# Mutations in a minibinder against an actinomycete SRPBCC protein

## The target and its site

The target was an SRPBCC family protein from Actinomycetota, possibly represented here by a single domain. Its site combined a largely hydrophobic helical surface with neighbouring strands and loops. Nothing was tested at the bench: all structures and effects on binding were computed.

Target sequence: MVVVIEIVRQAHVDAPVDDVWAKVSDAVRAPEWFAFAERVEVRAGDGLGQLRTQHGRWGGKPAEVDQEVIAFEPGRLLAWRHVEERLNGKPAPKFAASTEFRIELAQEDGGTSVTLRSLQEPAGRVKGWLMKAFGAKDVAKAMETSLARLSGEELGQ

Starting binder, 70 residues: SDEFKREIREIFAEYFNAYRRADSEEELEPISADALFSGEDREEMREFLVEMRDDMGFGFSESFIDWLFQ

Modelled complex:
């Protein structure tokens, strides 16, 4: 009945978990590492319930994603949901009824394990089929780029 | 099925129109899925699907694109 499409990438970062957390949990620092974001504008709040707008690109056009932080566990988990998506300031078509993005951290030998996870509930069965059959390459690539920047291995940035 | 194909065509028409409006400062009337897949706008729609494949990371095969226009 309910289908959730999951995209996951993971990497080791040679830094203490608290240092990684300080970077990944700070919306202002997102352009330093997070390939989805040219800029993140904080609209209200901090921590759990923070409202923000992520500015990026899709097909070369300005794209905006309004986000609400739905999990905030220092050193362990930052998650947000997509509230609204726009393409060049106008409403974007909806492929997903819901989208959640997670940054998961775990302490490990010599550093931090960082997992990026995208969870999407398709807006319909045909859209779900299309997402499974043809989607997700850009998301996975952006996750890989983000993790490379965070780990200090910059592969053709 | 014909119903499945029709639904896919409607989804892609929605994307085509959203992408077209994003480039325009004017309010544009949407172009119907029929015009885009069975009518006079077929060439433009096909070019858009190729752009989705080549520039936007979608994994469409040429035969899938051809199938949409049959």
């Amino acid at each position: 009945m309910v289908v959730v499409i999951e995209i996951v990438r993971q990497a080791h970062v040679d830094a203490p978990v608290d240092d990684v957390w300080a970077k990944v949990s700070d919306a202002v620092r997102a352009p330093e590492w997070f390939a989805f974001a040219e800029r993140v504008e904080v609209r209200a709040g901090d921590g759990l319930g923070q409202l923000r707008t992520q500015h990026g690109r899709w097909g070369g056009k300005p794209a905006e994603v309004d986000q609400e932080v739905i999990a905030f566990e220092p050193g362990r988990l930052l998650a947000w949901r997509h509230v609204e998506e726009r393409l060049n300031g106008k409403p974007a078509p909806k492929f997903a009824a819901s989208t959640e993005f997670r940054i998961e951290l775990a302490q490990e030998d010599g550093g931090t394990s960082v997992t990026l996870r995208s969870l999407q509930e398709p807006a319909g069965r045909v859209k779900g089929w299309l997402m499974k059959a043809f989607g997700a390459k850009d998301v996975a690539k952006a996750m890989e780029t983000s993790l490379a920047r965070l780990s200090g291995e910059e592969l053709g940035q | 099925s014909d119903e499945f194909k029709r639904e896919i065509r409607e989804i892609f028409a929605e994307y085509f129109n959203a992408y077209r409006r994003a480039d325009s400062e004017e309010e544009l009337e949407p172009i119907s899925a029929d015009a885009l897949f069975s009518g006079e706008d077929r060439e433009e729609m096909r070019e858009f699907l190729v752009e989705m494949r080549d520039d936007m990371g979608f994994g469409f095969s040429e035969s899938f694109i051809d199938w949409l226009f049959q």

The target's helical surface included Val126, Lys127, Trp129, Leu130 and Phe134. Its strands contributed Trp58, Lys61 and Leu87, and its loops Gly59, Asn88, Lys90 and Pro93 to Phe95. The binder lay across these mainly through helix 1, with further contacts from the loop after helix 3 and from helix 4.

All mutations were in the binder. Each design was built on and compared with the baseline, meaning the best design up to that point.

## Helix 3 and the following loop

Design 1, p.Phe58Met, was predicted to bind far more loosely than the baseline. The binder's loop residue Phe58 had only grazed target Trp58 and Phe134, yet with flexible methionine in its place the complex could not be modelled reliably. Such light contacts did not explain so large an effect.

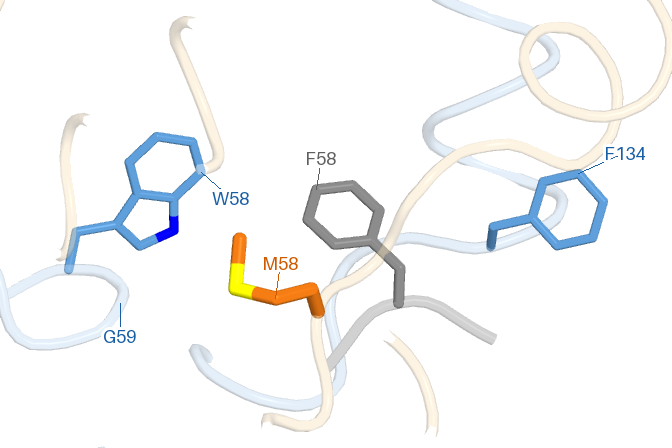
The p.Phe58Met variant is superposed on the baseline pose near target Trp58, Gly59 and Phe134, with the old side chain gray, the new one orange and target residues blue. Dashes in these pictures mark polar contacts in a single prediction; a bond that most other predictions lack is treated as absent in the text.

In design 2, p.Glu51Asn kept predicted binding steady and was not retained. Neither the acid nor the neutral amide at this helix 3 position made lasting contact with the target. A backbone hydrogen bond between binder Gly59 and target Phe134 disappeared at no evident cost.

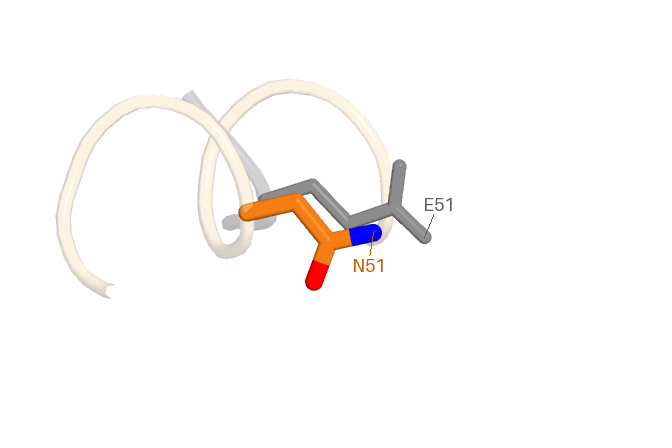
The p.Glu51Asn mutation is shown, with no target residue near enough to draw.

## Helix 1 and the contacts beside it

Design 3 combined p.Ile11Val, p.Tyr15Asn and p.Tyr19Lys, and predicted binding moved downward. In helix 1, the shorter Val11 no longer reached target Phe95, and Asn15 lost target Trp58. Lys19 gave up the tyrosine's packing against target Lys61 and Leu87 and its hydrogen bond to the target's Gly59 backbone. The binder shifted, gaining contacts through Asp55 and Met56 while losing others along helix 1. Reduced hydrophobic coverage was a plausible cause, though no single mutation could be blamed.

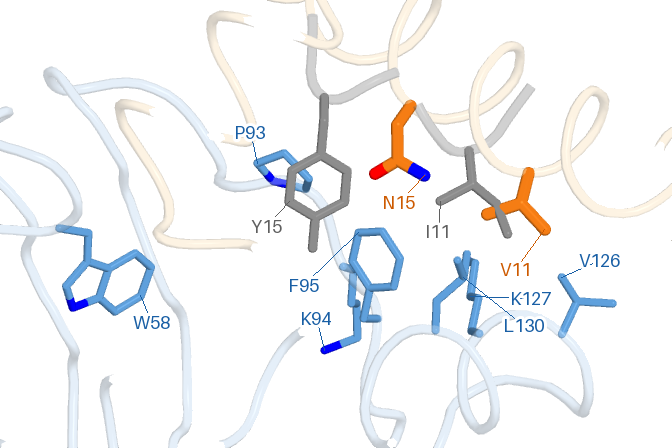
The p.Ile11Val and p.Tyr15Asn mutations appear with target Trp58, Pro93, Phe95, Val126 and Leu130.

Design 4, p.Ala18Met, was expected to hold the target more loosely. Methionine kept alanine's contact with target Pro93 and added Ala92, but binder Tyr19 lost its hydrogen bond and binder Ala22 left target Lys61. The extra bulk may have stopped this stretch of helix 1 from sitting closely.

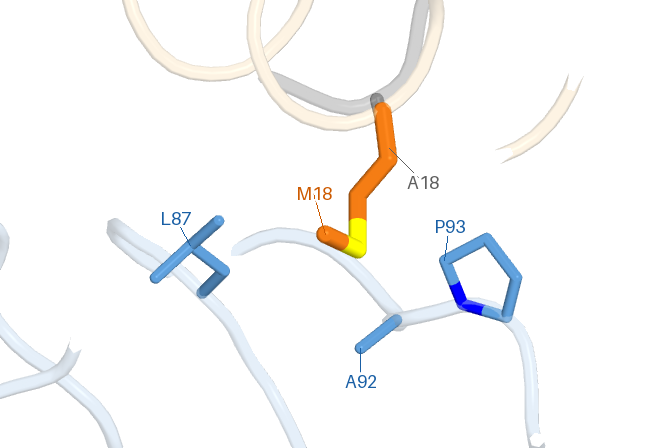
The p.Ala18Met mutation is drawn beside target Leu87, Ala92 and Pro93.

In design 5, p.Glu7Met, p.Ala18Tyr and p.Gly59Glu together lowered predicted binding sharply. No dependable pose emerged. In the baseline, binder Glu7 had rested on target Val126, Ala18 on target Pro93, and Gly59 had bonded to the backbone of target Phe134. Crowding at position 18 or loss of glycine's backbone freedom could each have contributed.

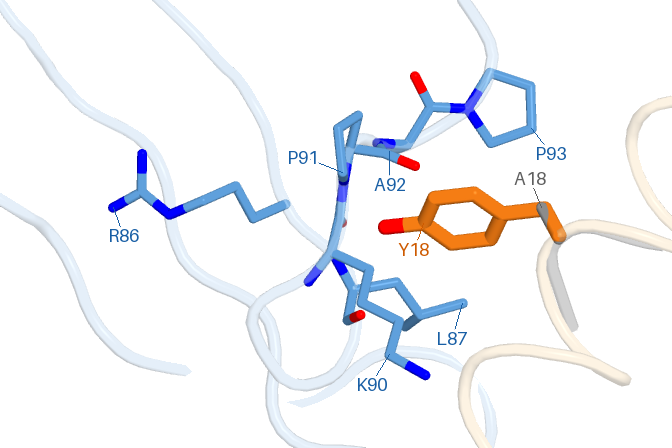
The p.Ala18Tyr mutation is superposed on the baseline pose near target Leu87, Lys90 and Pro93.

For design 6, p.Met56Lys, predicted binding showed no clear change, and the baseline stood. Lysine preserved this loop position's contact with target Gly59 and added Trp58, as its long aliphatic stem can pack much as methionine does. The binder's Gly59 again lost its bond to target Phe134.

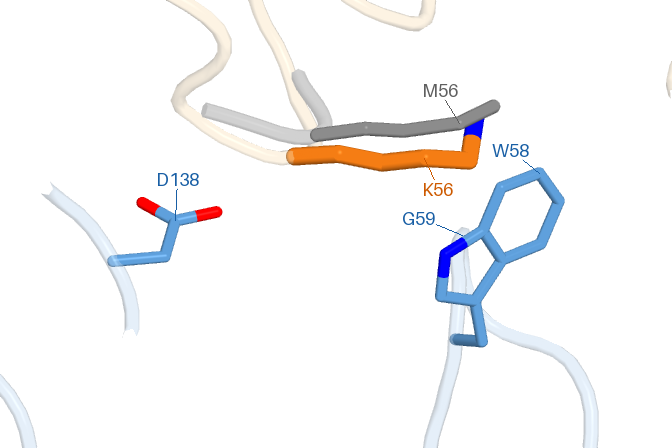
The p.Met56Lys mutation is shown with target Trp58, Gly59 and Asp138.

Design 7, carrying p.Tyr15Ile, p.Arg21Glu and p.Phe64Trp, was predicted to bind much like the baseline and was set aside. Ile15 kept target Pro93 and Phe95 but lost Trp58. Glu21 still bonded to target Lys90 through its backbone, an interaction that needs no particular side chain. In helix 4, Trp64 exchanged target Trp129 for Leu130 and kept Phe134. Binder Tyr19 moved its hydrogen bond to the backbone of target Trp58, while binder Ala22 and Gly59 lost contacts. Gains and losses may have cancelled.

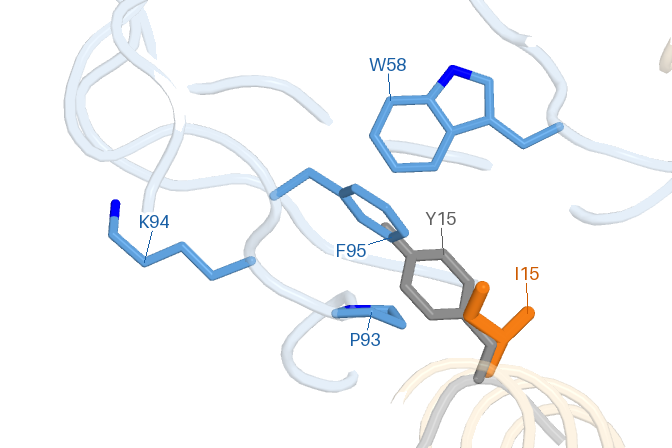
The p.Tyr15Ile mutation appears with target Trp58, Pro93, Lys94 and Phe95.

In design 8, p.Tyr19Gln lowered predicted binding. Glutamine lay against target Trp58 and Lys61 and hydrogen-bonded to the lysine, but lost Leu87 and the bond to the target's Gly59 backbone. A flexible amide apparently could not replace a ring that offered both a broad packing face and a well-placed hydroxyl.

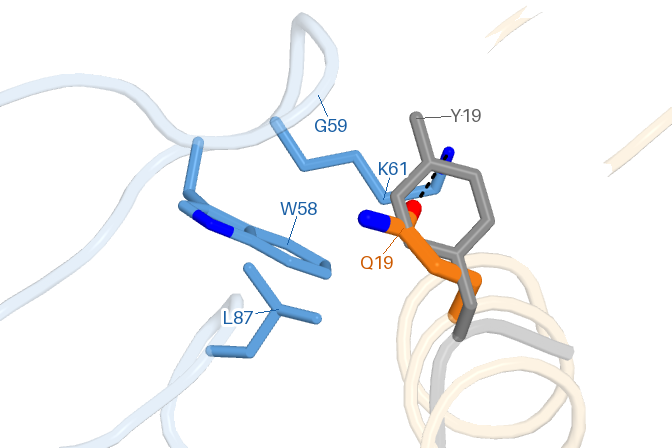
The p.Tyr19Gln mutation is drawn among target Trp58, Gly59, Lys61 and Leu87.

With p.Asp23Glu, design 9 took predicted binding steeply downward. Asp23, at the end of helix 1, had formed a salt bridge with target Lys61. Glutamate kept the charge, but the model found no convincing placement for the binder. The added methylene may have spoiled the bridge's geometry or the helix end, although no structure could confirm either.

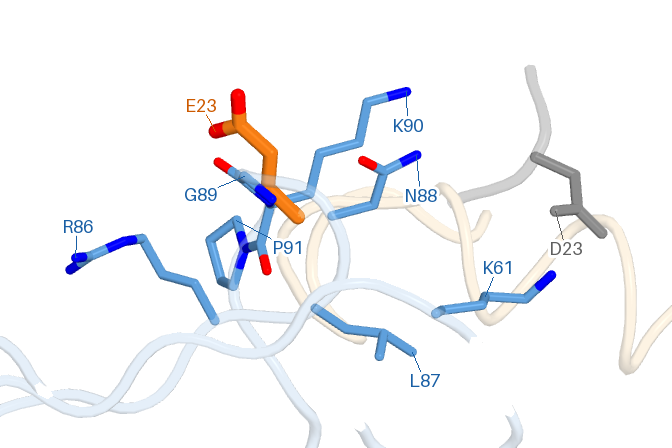
The p.Asp23Glu variant is superposed on the baseline pose near target Lys61, Leu87, Asn88 and Lys90.

## Around the target's Trp58 and Phe95

Design 10, p.Tyr15Phe, was predicted to bind more tightly and became the baseline. Phenylalanine kept the packing against target Trp58, Pro93 and Phe95 and added Lys94. Binder Glu14 left target Pro93, and binder Ala22 left target Lys61. The tyrosine hydroxyl had shown no hydrogen bond to the target, so removing it probably let the ring settle into this largely nonpolar patch without burying a polar group.

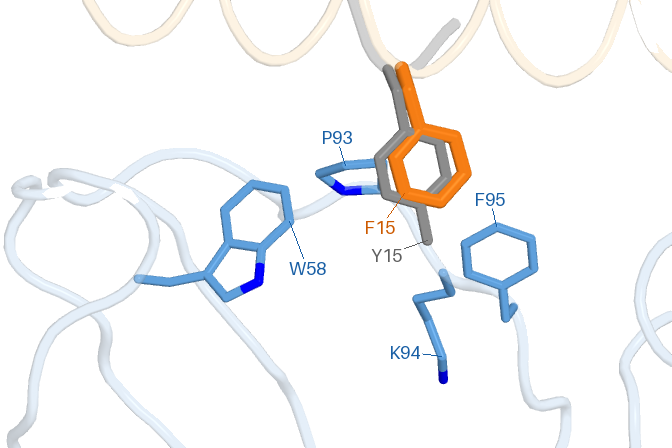
The p.Tyr15Phe mutation is shown with target Trp58, Pro93, Lys94 and Phe95.

In design 11, p.Phe15Trp, p.Arg21Trp and p.Ala22Val lowered predicted binding. Trp15 lost target Lys94, while Trp21 added packing on target Lys90 and Pro91, and Val22 on target Lys61 and Lys90. Binder Tyr19, however, lost its hydrogen bond. As in design 4, larger side chains seemed to gain local contacts at a neighbour's expense.

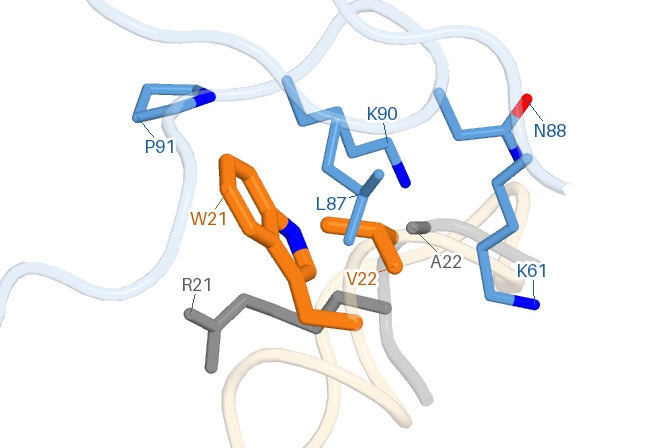
The p.Ala22Val and p.Arg21Trp mutations appear with target Lys61, Leu87, Asn88, Lys90 and Pro91.

Design 12 joined p.Ala18Leu, p.Tyr19Gly and p.Ala22Ser, and the predicted direction was steeply downward. Its pose was too uncertain to interpret. The original residues had together covered target Pro93, Trp58, Lys61 and Leu87. Glycine removed the Tyr19 ring and tends to destabilize helices, but its effect could not be separated from the other two mutations.

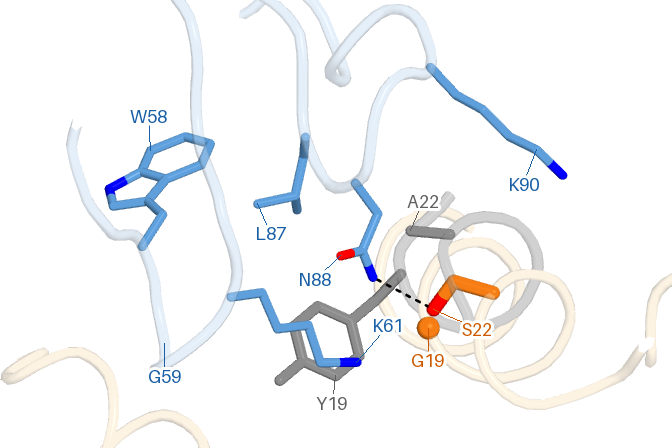
The p.Ala22Ser and p.Tyr19Gly mutations are drawn with target Trp58, Gly59, Lys61, Leu87 and Asn88.

Design 13, with p.Glu51Asn, p.Asp55Asn and p.Phe58Met, was expected to bind more tightly, and all three mutations were carried forward. Asn51 remained away from the target, and Asn55, like the aspartate, only brushed target Gly59. Binder Phe58 had by now rested on target Trp58 and Phe95, whereas Met58 lay against Phe95 and Phe134. Binder Glu7 gained a salt bridge to target Arg125, and binder Ala22 regained target Lys61. Since p.Phe58Met alone had fared very poorly in design 1, its effect appeared to depend on context, perhaps on Phe15 or the new asparagines.

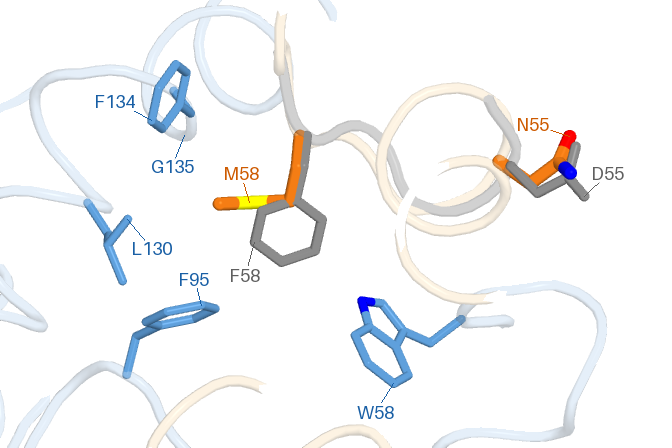
The p.Phe58Met and p.Asp55Asn mutations are shown with target Trp58, Phe95, Leu130 and Phe134.

## The ends of the interface and the flanks of helix 1

In design 14, p.Phe4Tyr, p.Glu7Ala and p.Ala22Ile lowered predicted binding. Tyr4 kept target Val126 and Trp129, but Ala7 could not form the salt bridge to target Arg125. At the other end of helix 1, Ile22 added packing on target Asn88. Despite new contacts from binder Ile8 and Tyr19, the Tyr19 hydrogen bond was lost, Phe15 left target Trp58, and Met56 left target Gly59. The missing charge and the bulkier residue 22 were both possible causes.

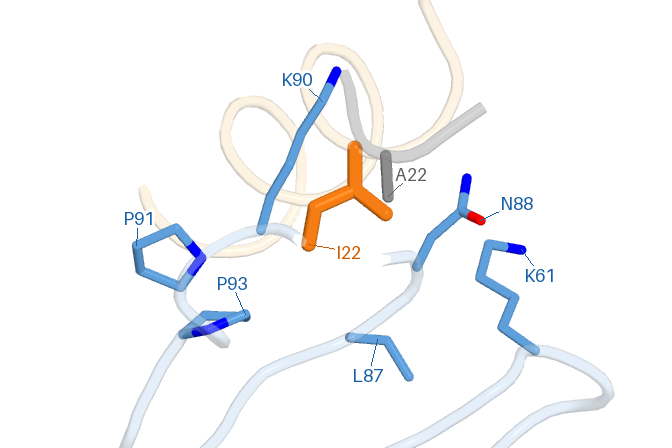
The p.Ala22Ile mutation appears with target Lys61, Leu87, Asn88 and Lys90.

For design 15, comprising p.Ala22Ser, p.Phe60Trp and p.Phe64Glu, predicted binding went markedly downward. Ser22 added a hydrogen bond to target Lys61, and Trp60 stayed on target Phe134. Glu64 lost target Trp129 and brought a charge against Phe134, a likely penalty on a hydrophobic surface. Some packing appeared elsewhere, but binder Met58 left target Phe95 and Phe134, and binder Phe15 left target Lys94.

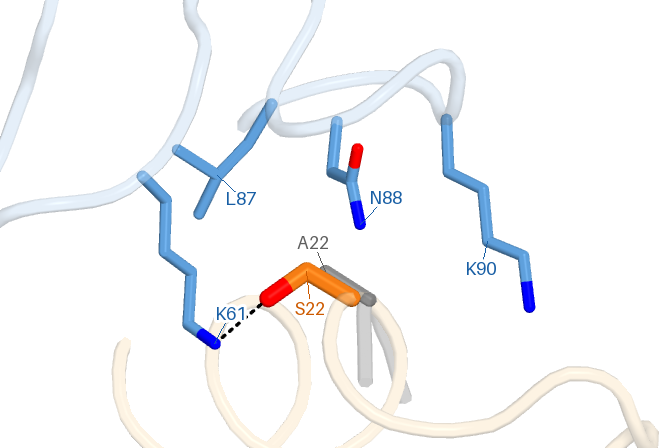
The p.Ala22Ser mutation is drawn with target Lys61, Leu87, Asn88 and Lys90.

Design 16, p.Phe16Tyr, was predicted to bind like the baseline and was not kept. Neither ring at this helix 1 position touched the target consistently, which probably explained why a hydroxyl mattered less here than at position 15.

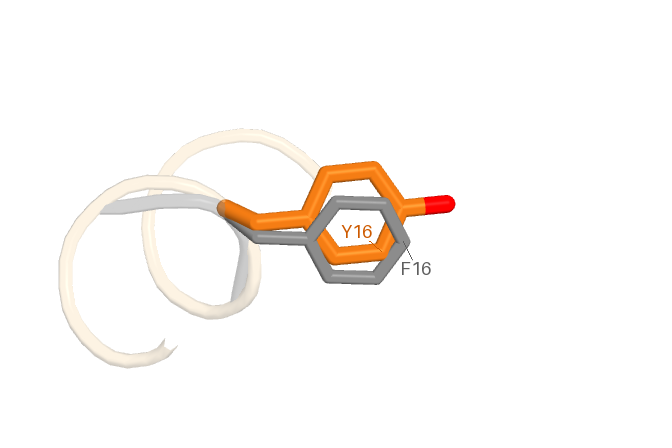
The p.Phe16Tyr mutation is shown, with no target residue within drawing range.

In design 17, p.Ile8Val, p.Glu14Gly and p.Phe15Tyr lowered predicted binding greatly. Val8, like the isoleucine, only skimmed the target's helical surface. Gly14 removed a salt bridge that Glu14 had by then formed with target Lys127 and may have loosened helix 1. Tyr15 lost target Lys94, reversing the gain of design 10. Binder Ile11 gained target Phe95, but Met58 lost it, and Glu7 no longer paired with target Arg125.

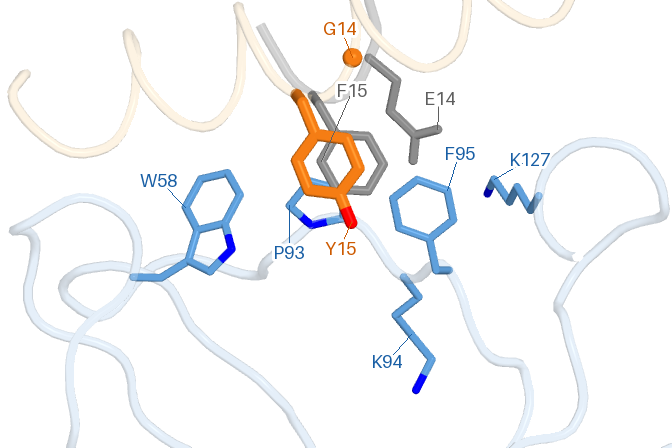
The p.Phe15Tyr and p.Glu14Gly mutations appear with target Trp58, Pro93, Lys94, Phe95 and Lys127.

Design 18 combined p.Phe12Leu, p.Ala35Glu and p.Val50Ile; predicted binding moved upward, and all three were retained. Leu12 gave up the phenylalanine's contact with target Leu130, while position 35 in helix 2 and position 50 in helix 3 stayed clear of the target. Binder Met58 now reached target Leu130, Ile8 settled on target Trp129, and the Met56 backbone bonded to target Trp58, although Tyr19 no longer packed on that tryptophan. The benefit was presumably indirect, perhaps because the smaller residue 12 left room for its neighbours, but no mutation was tested alone.

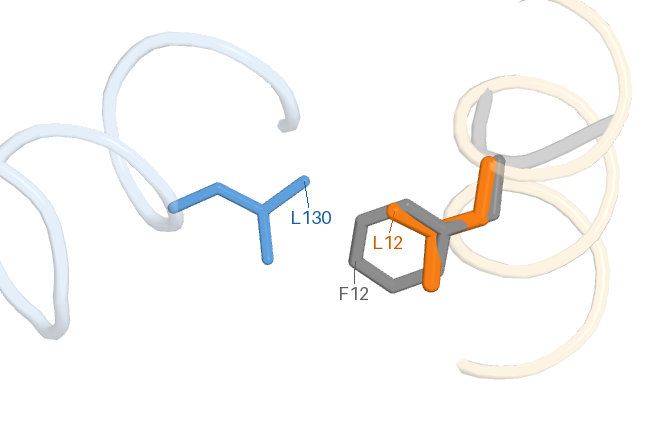
The p.Phe12Leu mutation is drawn beside target Leu130.

## The resulting complex

Design 18 was the best overall, with a confidently modelled interface and predicted binding far above that of the starting binder. It carried p.Phe12Leu, p.Tyr15Phe, p.Ala35Glu, p.Val50Ile, p.Glu51Asn, p.Asp55Asn and p.Phe58Met.

Final sequence: SDEFKREIREILAEFFNAYRRADSEEELEPISADELFSGEDREEMREFLINMRDNMGMGFSESFIDWLFQ

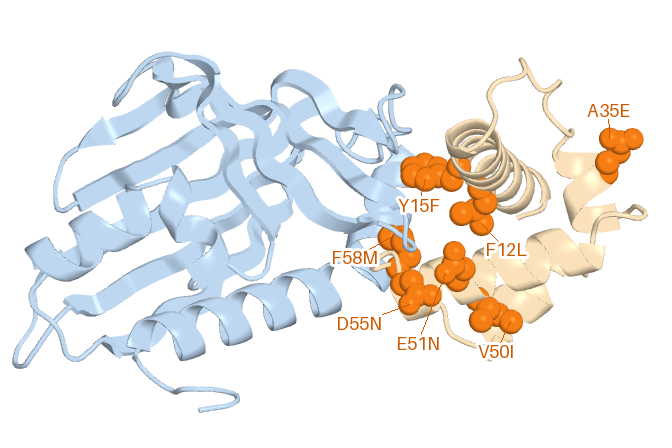
The whole final complex shows the target in pale blue, the binder in pale orange and the side chains that differ from the start as orange spheres.

## What this target wants from a binder

The predictions favored a helix with a hydrophobic face and polar contacts along its edge. Binder Phe4, Ile8 and Ile11 covered the target's Val126, Trp129 and Leu130, while Phe60 and Phe64 rested on its Phe134. Position 15 was best served by phenylalanine against target Trp58 and Pro93 to Phe95, although isoleucine was tolerated in one combination. Methionine at position 58 linked target Phe95, Leu130 and Phe134, but was favored only alongside other mutations.

Near target Lys61, the predictions favored binder Tyr19, with its hydrogen bond to the target's Gly59 backbone, and Asp23, with its short salt-bridging side chain. Alanine was preferred at positions 18 and 22, where every design with a larger residue fared worse, though only p.Ala18Met was tried alone. Binder Glu14 supplied a further salt bridge, to target Lys127.

The predictions argued against replacing Tyr19, lengthening Asp23 or crowding the helix beside the target's Leu87 and Pro93. On evidence from combined mutations only, they also argued against glycine within helix 1 and a charge at position 64. Added contacts were a poor guide when they came at the cost of existing ones.